Client: My target is subunit E of bacterial NADH-quinone oxidoreductase: MPFSVELREKINQIISKSETRQSALIPTLHAVQREYGWLPNECMSEVAEILDIPPASVQNVATFYTMFFTKPVGKHVIWLCRTLSCALRGAEHVEHYLSEKLGIHTGETTTDGKITLLEAECLASCGTAPAMLVDDELYENLTRKKIDELIEKLKKD

The starting design is an 85-residue minibinder: GIRNYARREVAKYSSFEEKRAALKRVVRSQERKAAAYTHRQIMRILNDSSLSESEKKRRRKEVRAEFPEAIFNIDQEFAFVLLEQ

In silico complex, binder last:
């Protein structure tokens, strides 16, 4: 699969900053996933060719880490914090409310393909829990009202 | 360091699938430790009565910025071990 010129330039910059081809792999996978939303097999094959790493090894790395999506995800990805501090500040209530409102459990995508709900160990937002990350934006001090407004916005986007 | 620890843990097993499962457990354990450390630093800042609210906010931002780097370093070290298998 051909990568855009912009993506190819990012990958070249990553390689130039890396001591080895192997050390470029994780940053390269992040860059590709940011562009495509997930890591199709064709993209992983192109990464393997560019980095001169066996395709099976690239796939082994991509499937090893939960932050890499080797299956399609919704247009928007929500990460819920699961740290002890967040749990004490009501993260379970937010998780339950989101699951009920979206009609899905964590690990699932809404039927309209708009939203995937996932769990993260820590968002480094313990002082402002409950918190969640939506795509690349951190939402803190969550209330049901804030959640309702956000979900309405994401479904229209 | 972490890479050598990971190598020792995977060496306990012979099959690739067992080595991968062992490595996954080690990675998760290290990520949990980084998260716990970040949490302790945030709470220490919040509980420091000698700091103004603006100073608390600034220091928490610095601690938060360190967490993704810590996770990246953990992931990199274990990716090297995974690629060796």
């Amino acid at each position: 699969m051909p990568f855009s010129v912009e993506l190819r330039e990012k990958i070249n910059q990553i390689i130039s900053k890396s001591e080895t081809r192997q050390s470029a792999l994780i940053p390269t996978l992040h860059a590709v996933q940011r562009e495509y939303g997930w890591l199709p097999n064709e993209c992983m094959s192109e990464v393997a060719e560019i980095l001169d790493i066996p395709p099976a090894s690239v796939q082994n790395v991509a499937t090893f880490y939960t932050m890499f999506f080797t299956k399609p995800v919704g247009k928007h990805v929500i990460w819920l914090c699961r740290t002890l501090s967040c749990a004490l500040r009501g993260a379970e209530h937010v998780e339950h409310y989101l699951s009920e409102k979206l009609g899905i459990h964590t690990g699932e995508t809404t039927t309209d393909g708009k939203i995937t709900l996932l769990e993260a160990e820590c968002l480094a937002s313990c002082g402002t829990a409950p918190a969640m990350l939506v795509d690349d934006e951190l939402y803190e001090n969550l209330t049901r009202k804030k959640i309702d407004e956000l979900i309405e916005k994401l479904k229209k986007d | 360091g972490i890479r050598n620890y990971a190598r020792r843990e995977v060496a306990k097993y012979s099959s690739f699938e067992e080595k991968r499962a062992a490595l996954k457990r080690v990675v998760r354990s290290q990520e949990r430790k980084a998260a716990a450390y970040t949490h302790r630093q945030i709470m220490r800042i919040l509980n420091d009565s000698s700091l103004s609210e603006s100073e608390k906010k600034r220091r928490r931002k610095e601690v938060r910025a360190e967490f993704p780097e810590a996770i990246f370093n953990i992931d990199q070290e274990f990716a090297f071990v995974l690629l060796e298998q």

What does the site look like?

Consultant: Binder helices 2 and 3 cover a largely hydrophobic target patch around I26, V61, F64 and Y65, and a target loop running from E121 to T128. All structures and effects here come from computational prediction, not measurement. Each binder mutant is compared with the reference, the best design so far.

Client: In your opinion, does L82N push affinity up or down?

Consultant: Far down, by prediction. L82, on helix 3, rests against target V61 and F64, whereas the mutant cannot be placed reliably at all. A polar amide probably suits that greasy surface poorly.

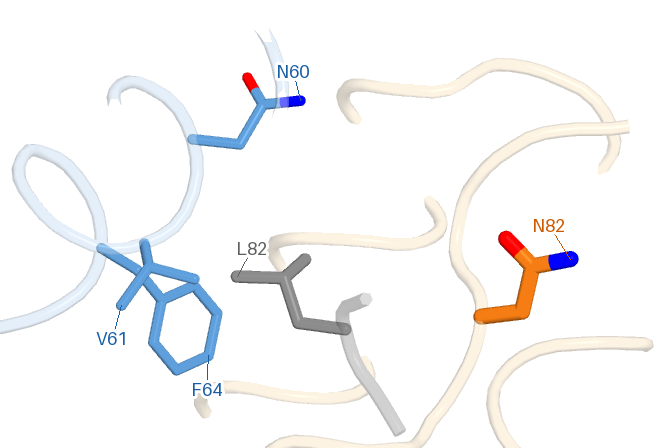
L82N laid onto the reference pose, with the old side chain gray, the new one orange, and target N60, V61 and F64 blue. Each close-up shows one of several predicted models, with close polar atoms joined by dashes; the discussion ignores those that don't recur across predictions.

Client: After F67R, does binding go down?

Consultant: Yes, predicted binding drops. F67, on helix 3, lies against target C122 and A124, while arginine only grazes that loop, and binder F80 loses target Q22. These small loop residues seem to prefer a ring to a flexible, charged chain.

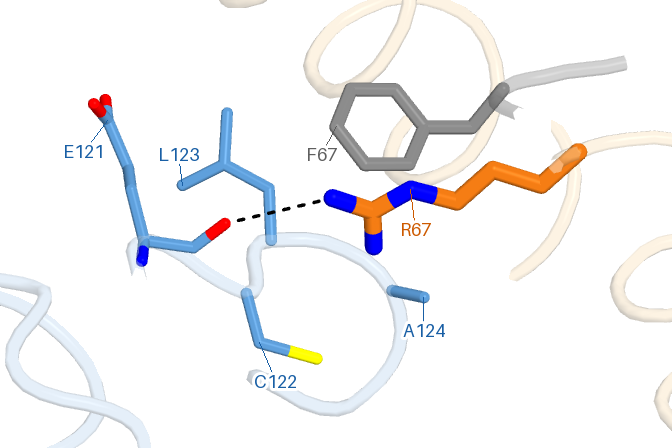
F67R beside target E121, C122, L123 and A124.

Client: Is R28Y with F72W likely to be harmful?

Consultant: Yes, it is predicted to hurt. On helix 2, tyrosine still touches target E121 but gives up the salt bridge. On helix 3, tryptophan keeps target I26 and P27 and adds H30. The lost charge pair could be responsible, but the changes aren't separated.

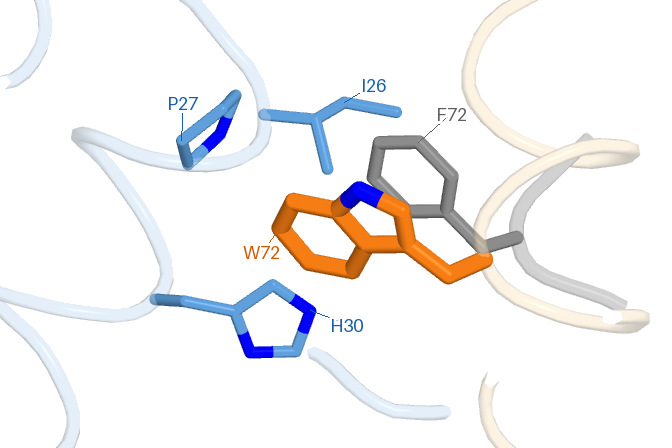
F72W with target I26, P27 and H30.

Client: Which way does A35M move affinity?

Consultant: Neither way, in the model. A35, on helix 2, touches target C122. Methionine also reaches E121, but the extra contact brings no evident benefit, so alanine stays.

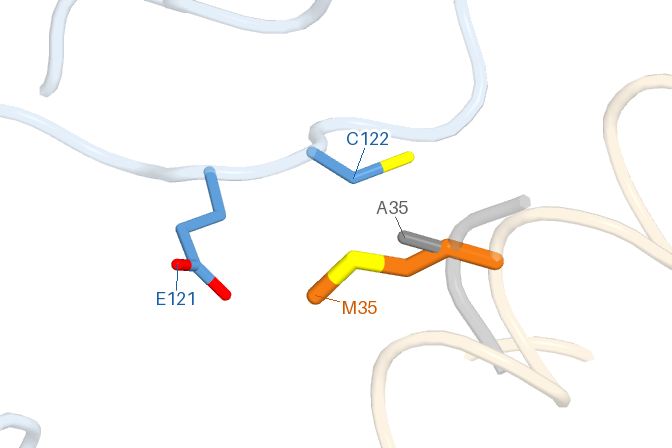
A35M next to target E121 and C122.

Client: Does binding fall with L23G and F80N together?

Consultant: Yes, it is expected to fall sharply. In the reference, L23 on helix 2 meets target F64, and F80 on helix 3 meets target Q22 and S23. The mutant has no trustworthy bound arrangement. Losing two large hydrophobic side chains may explain that, and glycine may also loosen the helix.

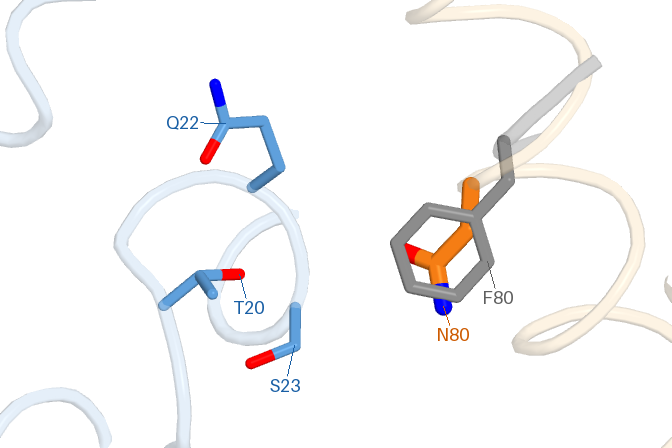
F80N with target T20, Q22 and S23.

Client: Is A79M likely to damage binding?

Consultant: No, it is predicted to help. A79, on helix 3, contacts target I26 and Y65, with a backbone hydrogen bond to Y65. Methionine keeps all that and extends to target L25 and V61, apparently filling hydrophobic space that alanine leaves empty. Target N60 also trades its contact with binder F16 for another hydrogen bond from binder R20. This mutant becomes the reference.

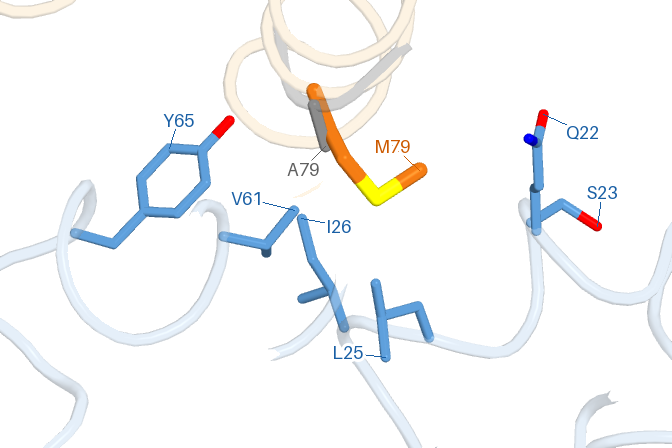
A79M among target Q22, S23, L25, I26, V61 and Y65.

Client: Would you say T38I plus L82V raises or lowers affinity?

Consultant: Neither, the prediction suggests. Isoleucine on helix 2 meets target A124 as threonine does. Valine keeps target V61 and F64 but loses N60, and some contacts shift elsewhere. Set beside L82N, this suggests that hydrophobic character matters more than exact size at 82. Neither change is kept.

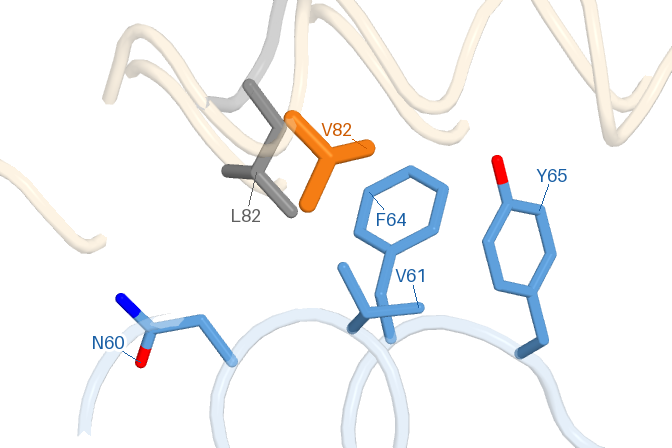
L82V facing target N60, V61, F64 and Y65.

Client: After F80Y, is binding any weaker?

Consultant: No, computed binding stays level. Either ring leans on target S23, and the hydroxyl finds no new partner. Binder F67 loses target C122 at no apparent cost. F80 stays.

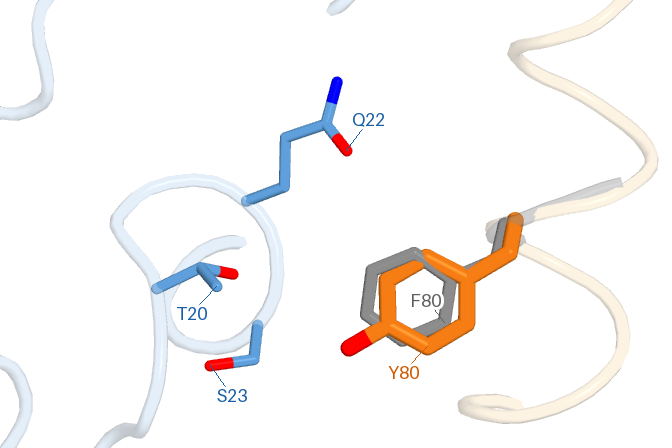
F80Y near target T20, Q22 and S23.

Client: Should I expect harm from M43R?

Consultant: Yes, severe harm is predicted. Neither side chain at this helix 2 position holds a steady target contact, yet the binder shifts. Its R64 loses packing against target A124 and its F67 leaves target C122, while its R32 gains target E121. The new charge may disturb how the helices sit, but direct contacts don't explain the result.

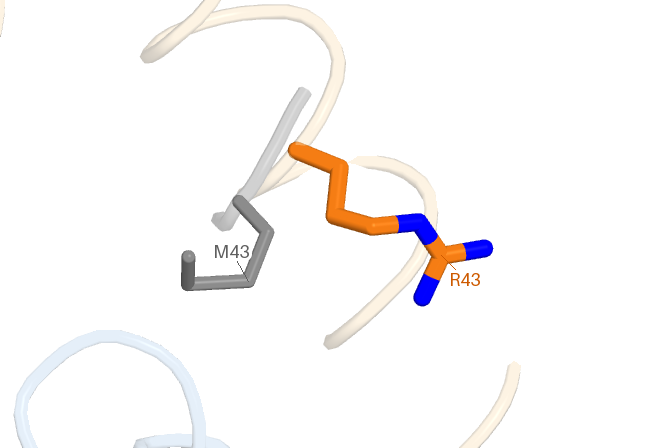
M43R with the old binder laid onto the new pose, and no target residue close enough to draw.

Client: What is your view of H39D with F78T, up or down?

Consultant: Up, by prediction. H39, on helix 2, touches target C126, and aspartate adds a hydrogen bond to its backbone. F78, on helix 3, only brushes target Y65, whereas threonine hydrogen-bonds to it. Binder R28, A35 and M43 also gain contacts along the target loop, though binder R64 and F67 lose some. Short polar side chains seem to fit these partners, but neither change can take sole credit. Both join A79M in the reference.

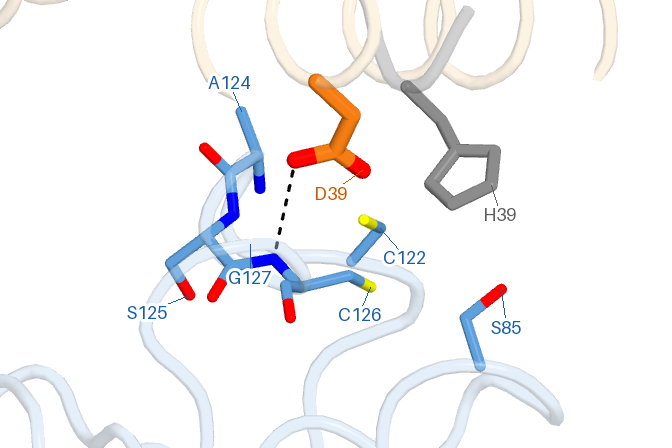
H39D with target S85, C122, A124, S125, C126 and G127.

Client: Does binding drop after M43F?

Consultant: No, it holds level in the model. M43 now touches target G127, and phenylalanine lacks any lasting contact, so that touch looks dispensable. Given M43R, staying nonpolar may matter more. Methionine is retained.

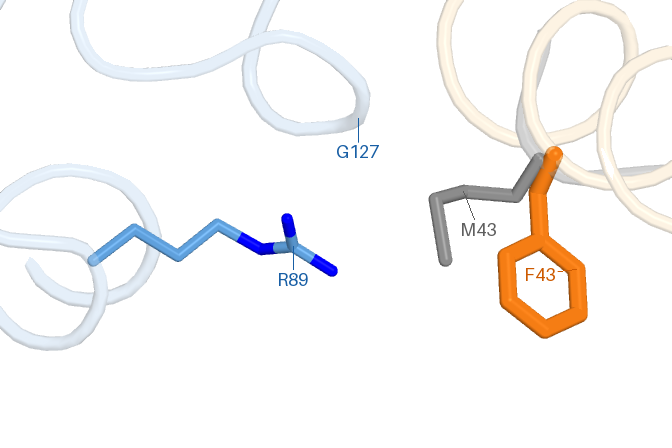
M43F near target R89 and G127.

Client: Are L23H and Q76V together likely to hurt?

Consultant: Yes, a large loss is predicted. Histidine still meets target F64, but is more polar than leucine. On helix 3, valine touches target P27 and forfeits glutamine's hydrogen bond to the target S23 backbone. Binder R20 also loses its bond to the target N60 backbone, and binder M79 its packing against target Y65. Either change could be to blame.

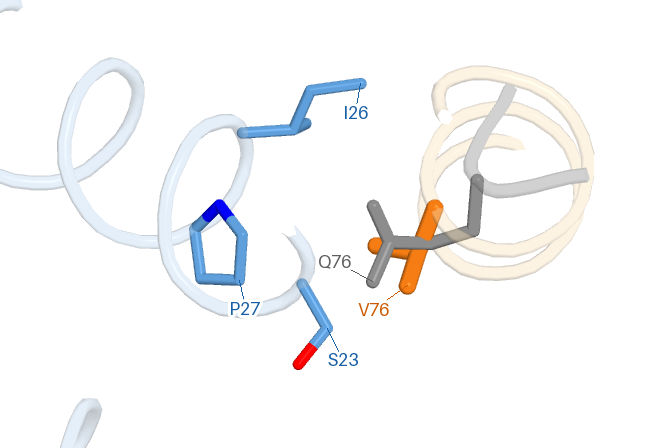
Q76V beside target S23, I26 and P27.

Client: Does F67Y with F80L send affinity up or down?

Consultant: In neither direction, as modelled. Tyrosine preserves phenylalanine's contact with target A124, consistent with a ring suiting that spot. Leucine merely skims target Q22, where F80 covers Q22 and S23, so full contact there seems optional. The reference stands.

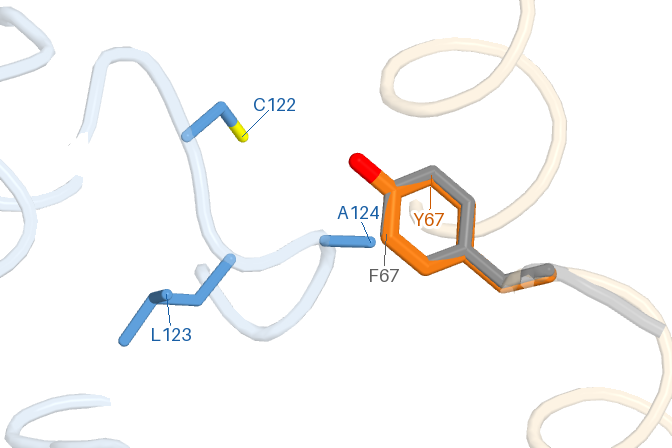
F67Y against target C122, L123 and A124.

Client: Is binding lower after L46Y?

Consultant: No, it is predicted to stay about the same. L46, on helix 2, hardly reaches target G127 and T128. Tyrosine settles against T128 with no clear reward, and isn't carried forward.

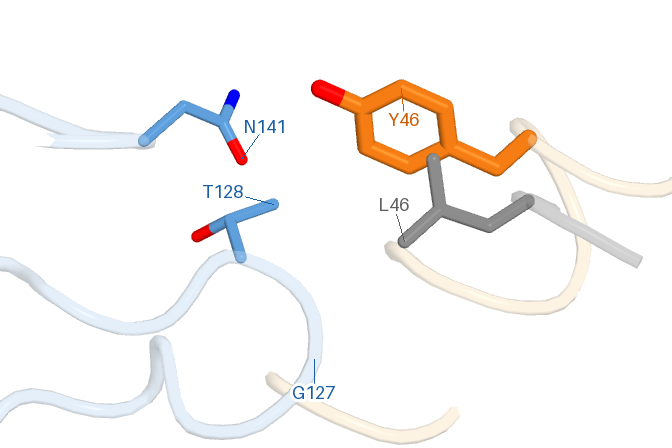
L46Y with target G127, T128 and N141.

Client: Is D39N likely to be harmful?

Consultant: No, the prediction is neutral. Asparagine keeps the hydrogen bond to the target C126 backbone, adds one to the S125 backbone and touches A124, while binder M43 loses target G127. Hydrogen bonding therefore seems more relevant here than negative charge. D39 stays.

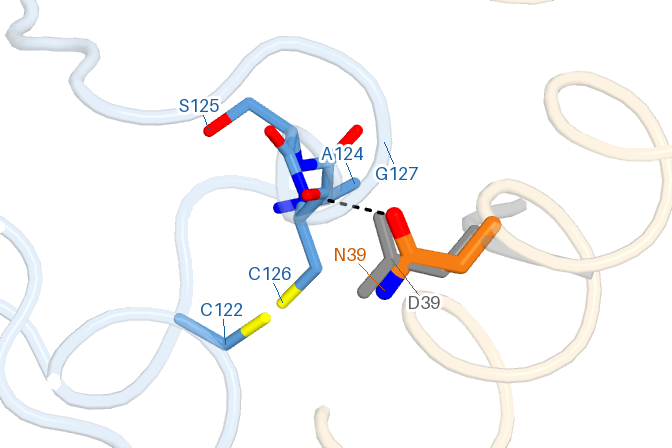
D39N alongside target C122, A124, S125, C126 and G127.

Client: Which design comes out best overall?

Consultant: The one carrying H39D, F78T and A79M, predicted to bind far better than the start: GIRNYARREVAKYSSFEEKRAALKRVVRSQERKAAAYTDRQIMRILNDSSLSESEKKRRRKEVRAEFPEAIFNIDQETMFVLLEQ

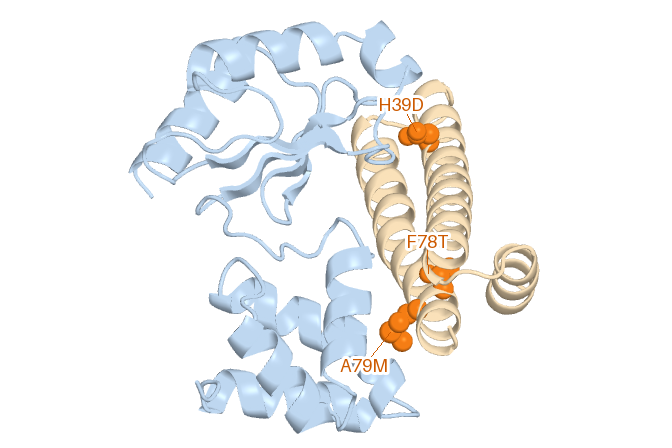
The whole final complex, with the target pale blue, the binder pale orange, and side chains that differ from the start as orange spheres.

Client: So what does this target want from a binder?

Consultant: The predictions favor hydrophobic cover for the target's helical patch. That means binder M79 reaching target L25 and V61, leucine or valine at binder position 82, binder L23 against target F64, and binder F72 against target I26 and P27. At the target loop, they favor an aromatic ring at binder position 67 and aspartate or asparagine at 39 to bond with the backbone.

They also favor keeping binder T78, Q76 and R28 paired with target Y65, S23 and E121 respectively. That evidence comes from double mutants, as it does for binder L23 and F72 and the gain with D39.

In the binder, they argue against asparagine at 82, arginine at 43 or 67, and the pairs L23G with F80N, L23H with Q76V, and R28Y with F72W. Extra bulk at 35 or 46 adds contact without improving predicted binding, so size seems to pay where there is hydrophobic space to fill.